The target was a response regulator from Pelagibacterium; the sequence used may cover only one of its domains.

Target sequence: MPRQYEDPTRECILVAEDEYLIALGLRQAVLDHGARPIGPFAQVDEALAVLDGRQRVDGAILDINIAGRPVFPVARRLEELGVTFVFATGYDHWTIPRGHAGVERFEKPIDPHAVVSGLLAQLRACAPRGAERERPA

Starting binder, a minibinder of 66 residues and the first template: PLIAFLSPRDRRRVRRFARALYERPRRRGNPSAFARFLRVATARAESPEQRGQVELFRETYDELAA

This is the structural model for those sequences.
Amino acid sequence: MPRQYEDPTRECILVAEDEYLIALGLRQAVLDHGARPIGPFAQVDEALAVLDGRQRVDGAILDINIAGRPVFPVARRLEELGVTFVFATGYDHWTIPRGHAGVERFEKPIDPHAVVSGLLAQLRACAPRGAERERPA
Amino acid sequence: PLIAFLSPRDRRRVRRFARALYERPRRRGNPSAFARFLRVATARAESPEQRGQVELFRETYDELAA
């Protein structure tokens, strides 16, 4: 049977963020960039459950503090899986473990589109394409 | 109004986020994208606090656009 839905090369992007409007803004920005959002998840354990399952995850956007808890178990799991991610923190300075010091970080007030664009640029750098198309101004 | 029950911290967070979205490098909001975001946020809001945040977000955005 022919399938009208083509085998997409769309990136599947996990979002871990507990603030309601920011989480929705990130989700919408992922959709607007032609990628597929997974989540948003407001709990560390929800994100971990996805990473332990069969869901494809090509990249991730992580708030460092989710509902008062550090996101670093999720970051560790993503590294083990070879999945690129960025931190999108809505708050202050914090201690990032040395193993994550090289991870790109977006500080508040965040623009969800800038965060998603930054992540996708990293994902696409591993498979260079011609000059990225300029967005209309 | 639901906004009156939001803490000062929550009001500041919502206003800051609305302002950040309004002041993106393009400076002109996309009215259809904004309207769609509001529709999704309204439909998904399950608590009085979330509904209050949506209401304050809309008011802040409208204020900036005036």

The structures and binding effects described here were all inferred by computation; none was observed in an experiment.

The Arg44 to Glu variant was predicted to be a stronger binder than the template, meaning the best design so far, and it became the new template. Position 44 lies on the binder's second helix. The original Arg44 packed against the target's Tyr20 but sat close to the target's Arg27, another positive charge. Glu44 formed a salt bridge with Arg27 instead. Removing the like-charge clash probably helped, and the new charge pair may have added to it.

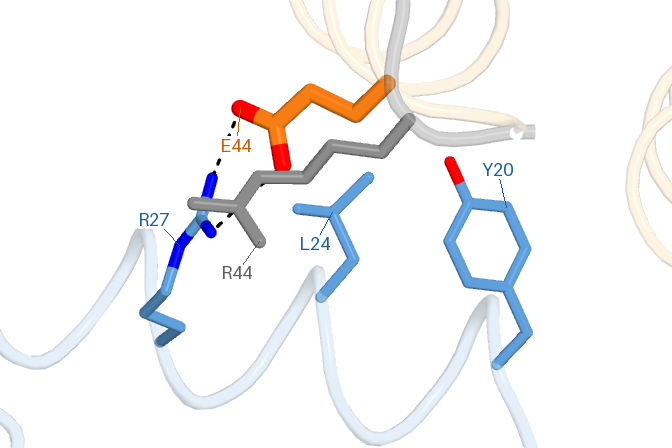
Close-up of Arg44 to Glu, with the old side chain in gray, the new one in orange and the target's Tyr20, Leu24 and Arg27 in blue. Each close-up shows one of several predicted models, with close polar atoms joined by dashes; only those that persist from model to model count as bonds in the text.

Variant Arg13 to Glu was annotated as affinity-preserving by the predictions, and the template stayed as it was. On the binder's first helix, Arg13 packed on the target's Glu19 and formed salt bridges with Glu19 and Asp92. The mutation put a negative charge near Glu19, leaving packing on the target's Tyr91. Opposite charges lost and like charges gained would suggest a penalty, so the contacts do not explain the even result.

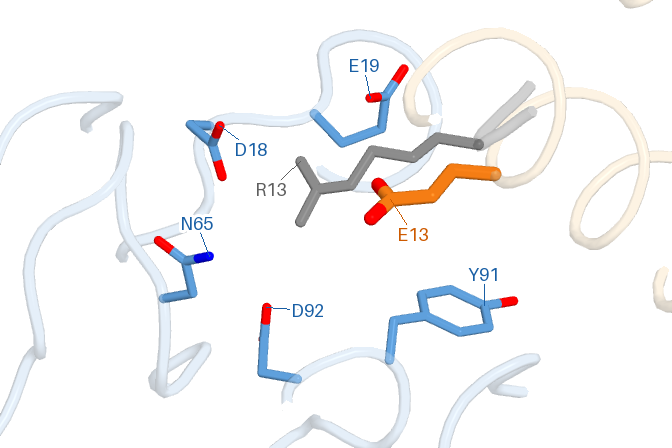
Close-up of Arg13 to Glu beside the target's Glu19, Tyr91 and Asp92, with Asp18 and Asn65 also drawn.

Variant Gln53 to Phe, scored against the target, gave a large predicted loss in affinity, and was dropped. Gln53, on the third helix, packed on the target's Leu21. Phe53 still reached Leu21 and touched the target's Tyr20 as well, so the contact list alone does not account for the drop. One possible reason is size: the bulkier ring may have fitted poorly between the two chains.

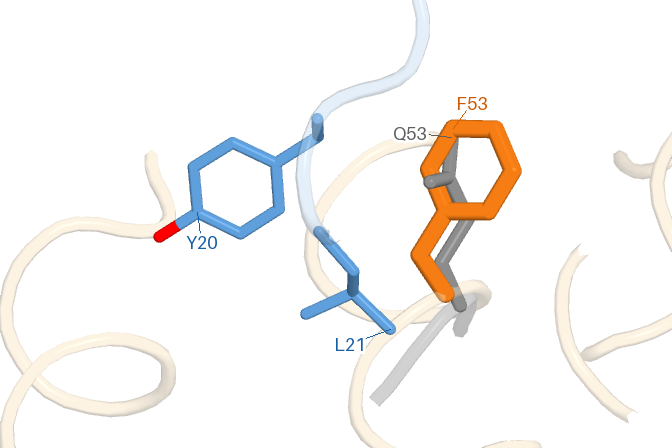
Close-up of Gln53 to Phe with the target's Tyr20 and Leu21.

After Arg16 to Glu and Val54 to Ile, made together, the binder was expected to bind about as before, so neither mutation was carried forward. Position 16, on the first helix, packed on the target's Tyr91 with either side chain. On the third helix, Val54 had only grazed the target's Tyr20 and Leu21, whereas Ile54 packed on Tyr20. The binder's Ala45 lost its own packing on Tyr20, which may have offset that small hydrophobic gain.

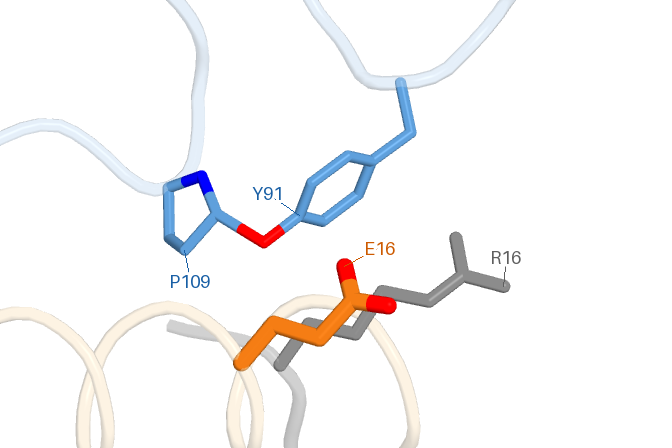
Close-up of Arg16 to Glu near the target's Tyr91 and Pro109.

With Arg13 to Tyr and Phe57 to Ile in place, the binder was predicted to underperform the template, which was retained. Arg13 gave up its packing on the target's Glu19 and its salt bridges with Glu19 and Asp92, while Tyr13 packed on the target's Ile22. On the third helix, both Phe57 and Ile57 packed on the target's Leu21. Ile is smaller and not aromatic, so it may have filled that contact less well, but the pair does not show which mutation was responsible.

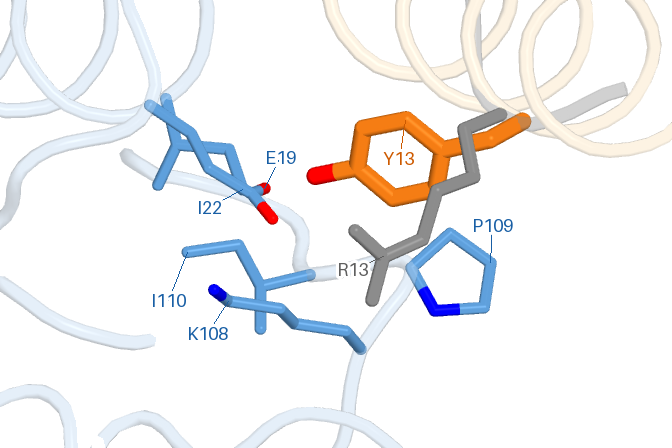
Close-up of Arg13 to Tyr, the old binder laid onto the new pose, with the target's Glu19, Ile22, Lys108, Pro109 and Ile110.

Variant Ala20 to Val behaved as an improved binder in the predictions, and Val20 joined Glu44 in the template. Ala20, on the first helix, packed only on the target's Pro109. Val20 kept that contact and added the target's Ile110 and Asp111. Its larger hydrophobic side chain probably covered more of this loop. Nearby, the binder's Arg13 gained a hydrogen bond to the target's Tyr91, while Arg16 lost its packing there.

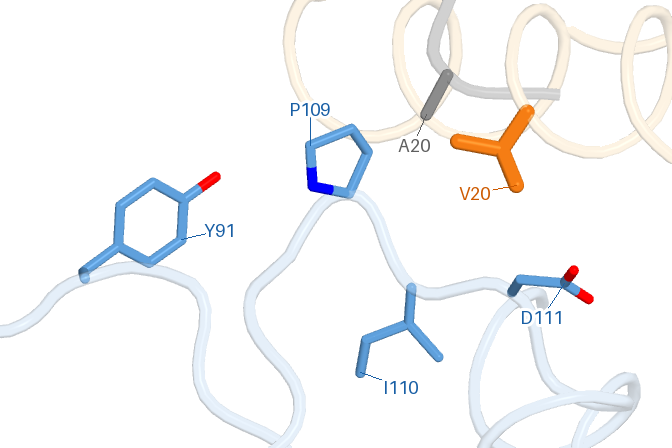
Close-up of Ala20 to Val with the target's Tyr91, Pro109, Ile110 and Asp111.

The Phe17 to Leu variant was predicted to be a weaker binder than the template, so Phe17 stayed. From the first helix, Phe17 packed on the target's Leu21, Ile22 and Pro112. Leu17 kept the first two contacts but lost Pro112. Leu is hydrophobic too, but smaller and without a ring, which probably left this greasy patch less well filled.

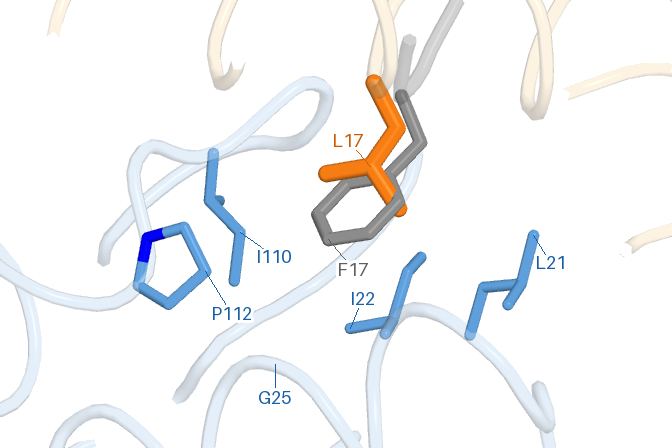
Close-up of Phe17 to Leu with the target's Leu21, Ile22, Gly25, Ile110 and Pro112.

Variant Phe17 to Leu with Glu44 to Ala was annotated as strongly affinity-lowering by the predictions, and neither mutation was kept. Leu17 again lost contact with the target's Pro112. Ala44 gave up the salt bridge with the target's Arg27 and only brushed Tyr20, and the binder's Arg13 lost its hydrogen bond to the target's Tyr91. Phe17 to Leu had already looked harmful alone, so it probably explains part of the loss; what Ala44 contributed cannot be read from this pair.

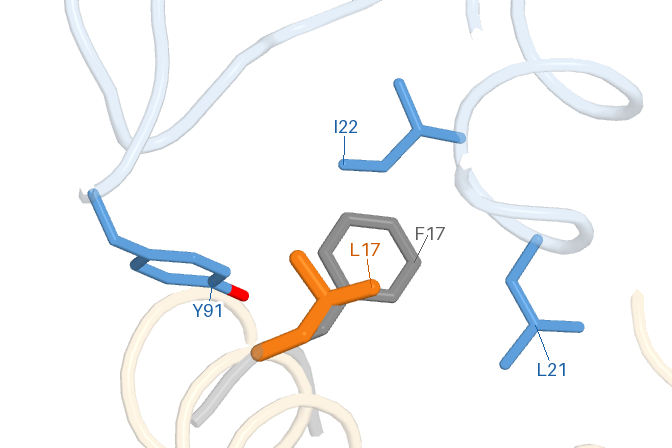
Close-up of Phe17 to Leu, the old binder laid onto the new pose, with the target's Leu21, Ile22 and Tyr91.

Variant Ala33 to Gly, scored against the target, gave no real change in predicted affinity, and the template was left alone. Position 33 is on the second helix but had no steady contact with the target, before or after. Gly can loosen a helix, yet no cost appeared here. With no target contact to gain or lose, an even result is unsurprising.

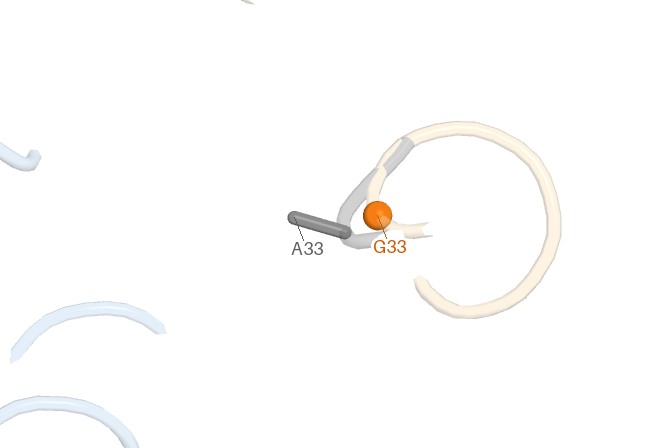
Close-up of Ala33 to Gly, where no target residue is close enough to be drawn.

After Arg13 to Ala and Val54 to Pro, the binder was expected to bind much more loosely, and the template was unchanged. Arg13 had packed on the target's Glu19 and Tyr91, with a salt bridge to the former and a hydrogen bond to the latter; Val54 had made only slight contact with the target's Tyr20 and Leu21. The variant's modelled placement was too uncertain for its new contacts to be read. Pro commonly disrupts helices, so Pro54 may have disturbed the third helix, but the two mutations were not separated.

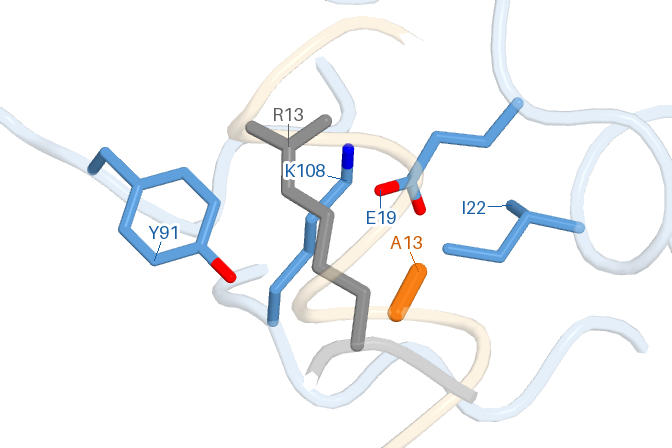
Close-up of Arg13 to Ala, the variant laid onto the earlier design's pose, with the target's Glu19, Ile22, Tyr91 and Lys108.

With Val40 to Asp in place, the binder was predicted to match the template, which did not change. Val40, on the second helix, packed on the target's Leu24. Asp40 lost that hydrophobic contact and only skimmed the target's Tyr20 and Gln28. The even outcome suggests that the contact with Leu24 contributed little at this position.

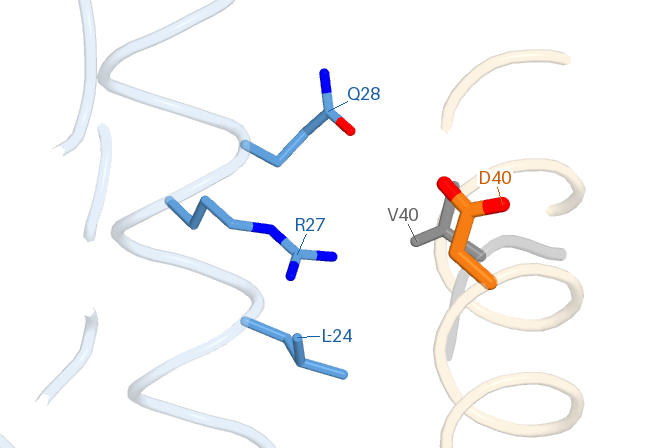
Close-up of Val40 to Asp with the target's Leu24, Arg27 and Gln28.

Variant Arg24 to His behaved in the predictions as a binder equivalent to the template, so Arg24 remained. On the first helix, Arg24 formed a salt bridge with the target's Asp111. His24 made a hydrogen bond to Asp111 and packed on both Asp111 and the target's His113. Keeping a polar partner for Asp111 may have been enough, even though the binder's Arg13 lost its hydrogen bond to the target's Tyr91.

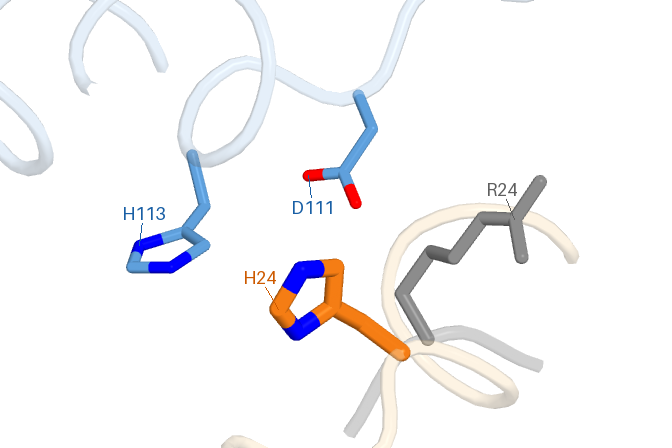
Close-up of Arg24 to His with the target's Asp111 and His113.

The variant with the binder's Leu21 to Phe and Val54 to Leu was predicted to be a much weaker binder than the template, and both mutations were dropped. On the first helix, the binder's Leu21 lightly touched the target's Pro112; Phe21 held no steady contact. Leu54 packed on the target's Tyr20 and Leu21, more than Val54 had managed. Elsewhere, the binder lost Arg13's hydrogen bond to Tyr91, Val40's packing on Leu24 and Ala45's packing on Tyr20. The larger Phe21 may have fitted badly, but this pair cannot settle the matter.

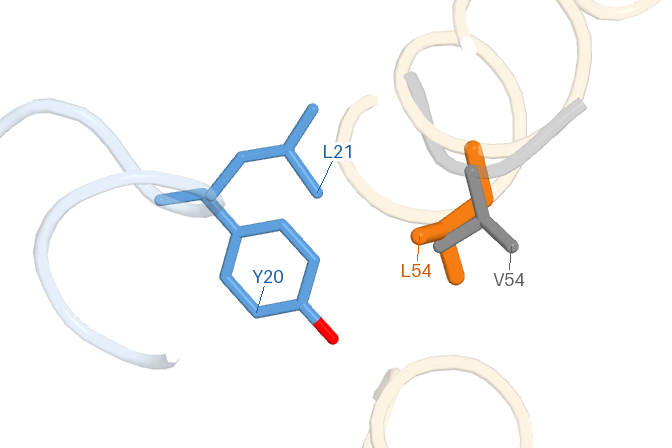
Close-up of Val54 to Leu with the target's Tyr20 and Leu21.

Variant Phe37 to Met was annotated as affinity-lowering by the predictions, and Phe37 was retained. From the second helix, Phe37 packed on the target's Leu21, Leu24 and Gly25. Met37 kept Leu21 and Gly25 but lost Leu24, and the binder's Val40 lost its contact with Leu24 too. Arg13's hydrogen bond to the target's Tyr91 also disappeared. Met is hydrophobic but lacks the aromatic ring, which probably made it a poorer filler here.

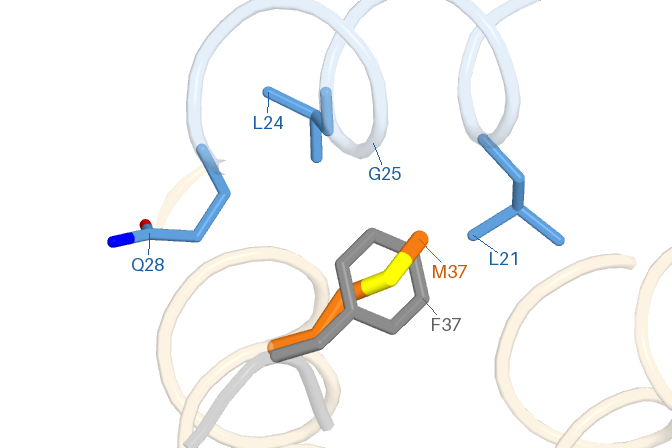
Close-up of Phe37 to Met with the target's Leu21, Leu24, Gly25 and Gln28.

Variant Arg28 to Gln with Phe37 to Ser, scored against the target, gave a large predicted loss in affinity, leaving the template in place. Arg28, on the first helix, had packed on and hydrogen-bonded to the target's His113; Gln28 held no steady contact. Ser37 lost all of Phe37's packing on Leu21, Leu24 and Gly25. A small polar side chain is a poor substitute for a ring on a hydrophobic patch, so Ser37 probably did harm, though the share due to Gln28 is unknown.

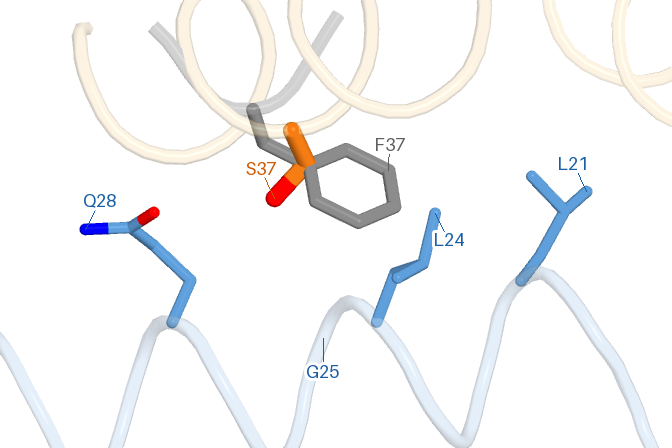
Close-up of Phe37 to Ser with the target's Leu21, Leu24, Gly25 and Gln28.

After Arg16 to Ala and Pro25 to Phe, the binder was expected to bind tighter, and both mutations entered the template alongside Glu44 and Val20. Both positions are on the first helix. Arg16 had only grazed the target's Tyr91 and Pro109, while the small, nonpolar Ala16 packed on Pro109. Position 25 had no steady target contact with either residue. Replacing Pro may have steadied the helix, but the gain cannot be divided between the two mutations.

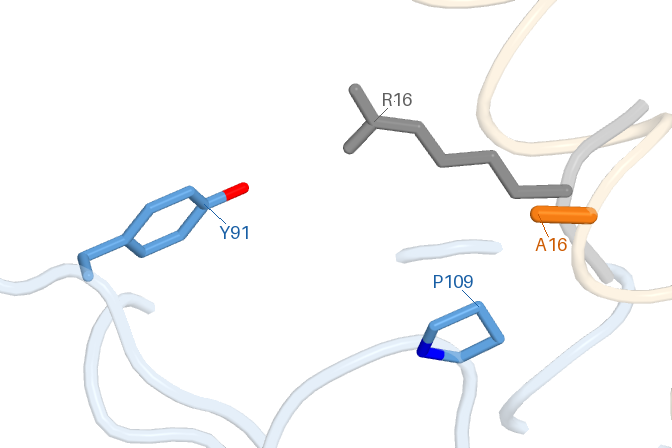
Close-up of Arg16 to Ala with the target's Tyr91 and Pro109.

With Glu44 to Ala in place, the binder was predicted to match the template, and Glu44 was kept. The mutation removed the salt bridge with the target's Arg27, while Ala44 packed on the target's Tyr20. Arg13's hydrogen bond to the target's Tyr91 was lost as well. The even result suggests that the salt bridge added little here, and that avoiding a positive charge beside Arg27 mattered more.

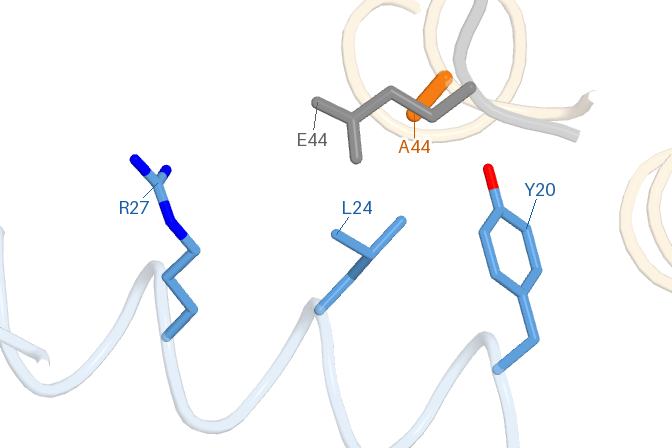
Close-up of Glu44 to Ala with the target's Tyr20, Leu24 and Arg27.

Variant Glu59 to Leu behaved in the predictions as a binder equivalent to the template, which stood unchanged. Position 59 is on the third helix, and neither Glu59 nor Leu59 had a steady contact with the target. Exchanging a charge for a hydrophobic side chain therefore had no visible effect on the interface.

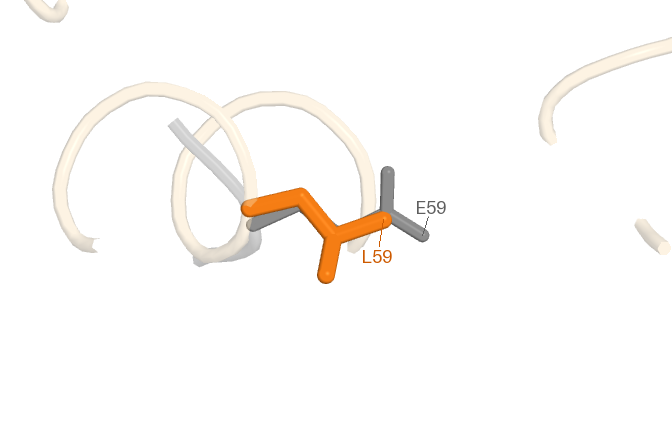
Close-up of Glu59 to Leu, where no target residue is close enough to be drawn.

The best design overall carried Arg16 to Ala, Ala20 to Val, Pro25 to Phe and Arg44 to Glu, and was predicted to bind far better than the starting binder.

Final binder sequence: PLIAFLSPRDRRRVRAFARVLYERFRRRGNPSAFARFLRVATAEAESPEQRGQVELFRETYDELAA

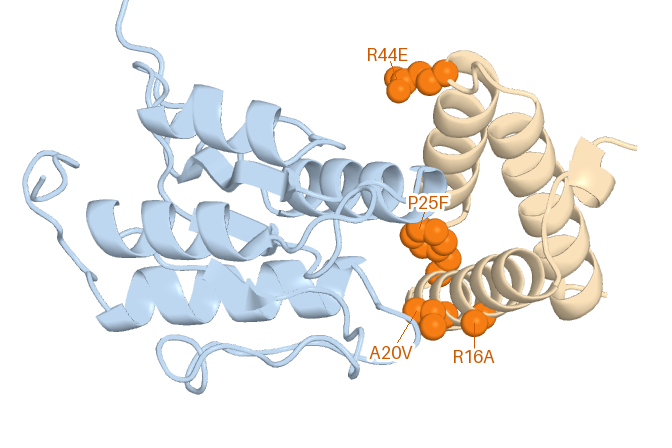
The whole final complex, with the target in pale blue, the binder in pale orange and the side chains that differ from the start shown as orange spheres.

The predictions favor a binder that covers the target's Leu21, Ile22, Leu24, Gly25 and Pro112 with large aromatic side chains. Phe17 and Phe37 carried this contact: Leu17 and Met37 were each predicted to be worse alone. Phe57 may matter similarly against Leu21, but its only replacement was tested in a pair.

More bulk was not always favored. Val20 suited the loop around Pro109 better than Ala, yet Phe53 brought a large predicted loss where Gln53 had served. Ala16 looked suitable beside Pro109, although its benefit was never separated from that of Phe25.

For charge, the predictions favor keeping positive side chains away from the target's Arg27; at position 44, Glu and Ala came out alike. Arg or His at position 24 suited the target's Asp111. Arg13 paired with Glu19 in the final model, but Glu13 was predicted to do about as well, so the need for Arg there remains open.

Position 40 accepted Val or Asp, and positions 33 and 59, away from the interface, tolerated the changes tried. Pro54 and the binder's Phe21 are best avoided until tested alone, since each appeared only in a pair with a large predicted loss.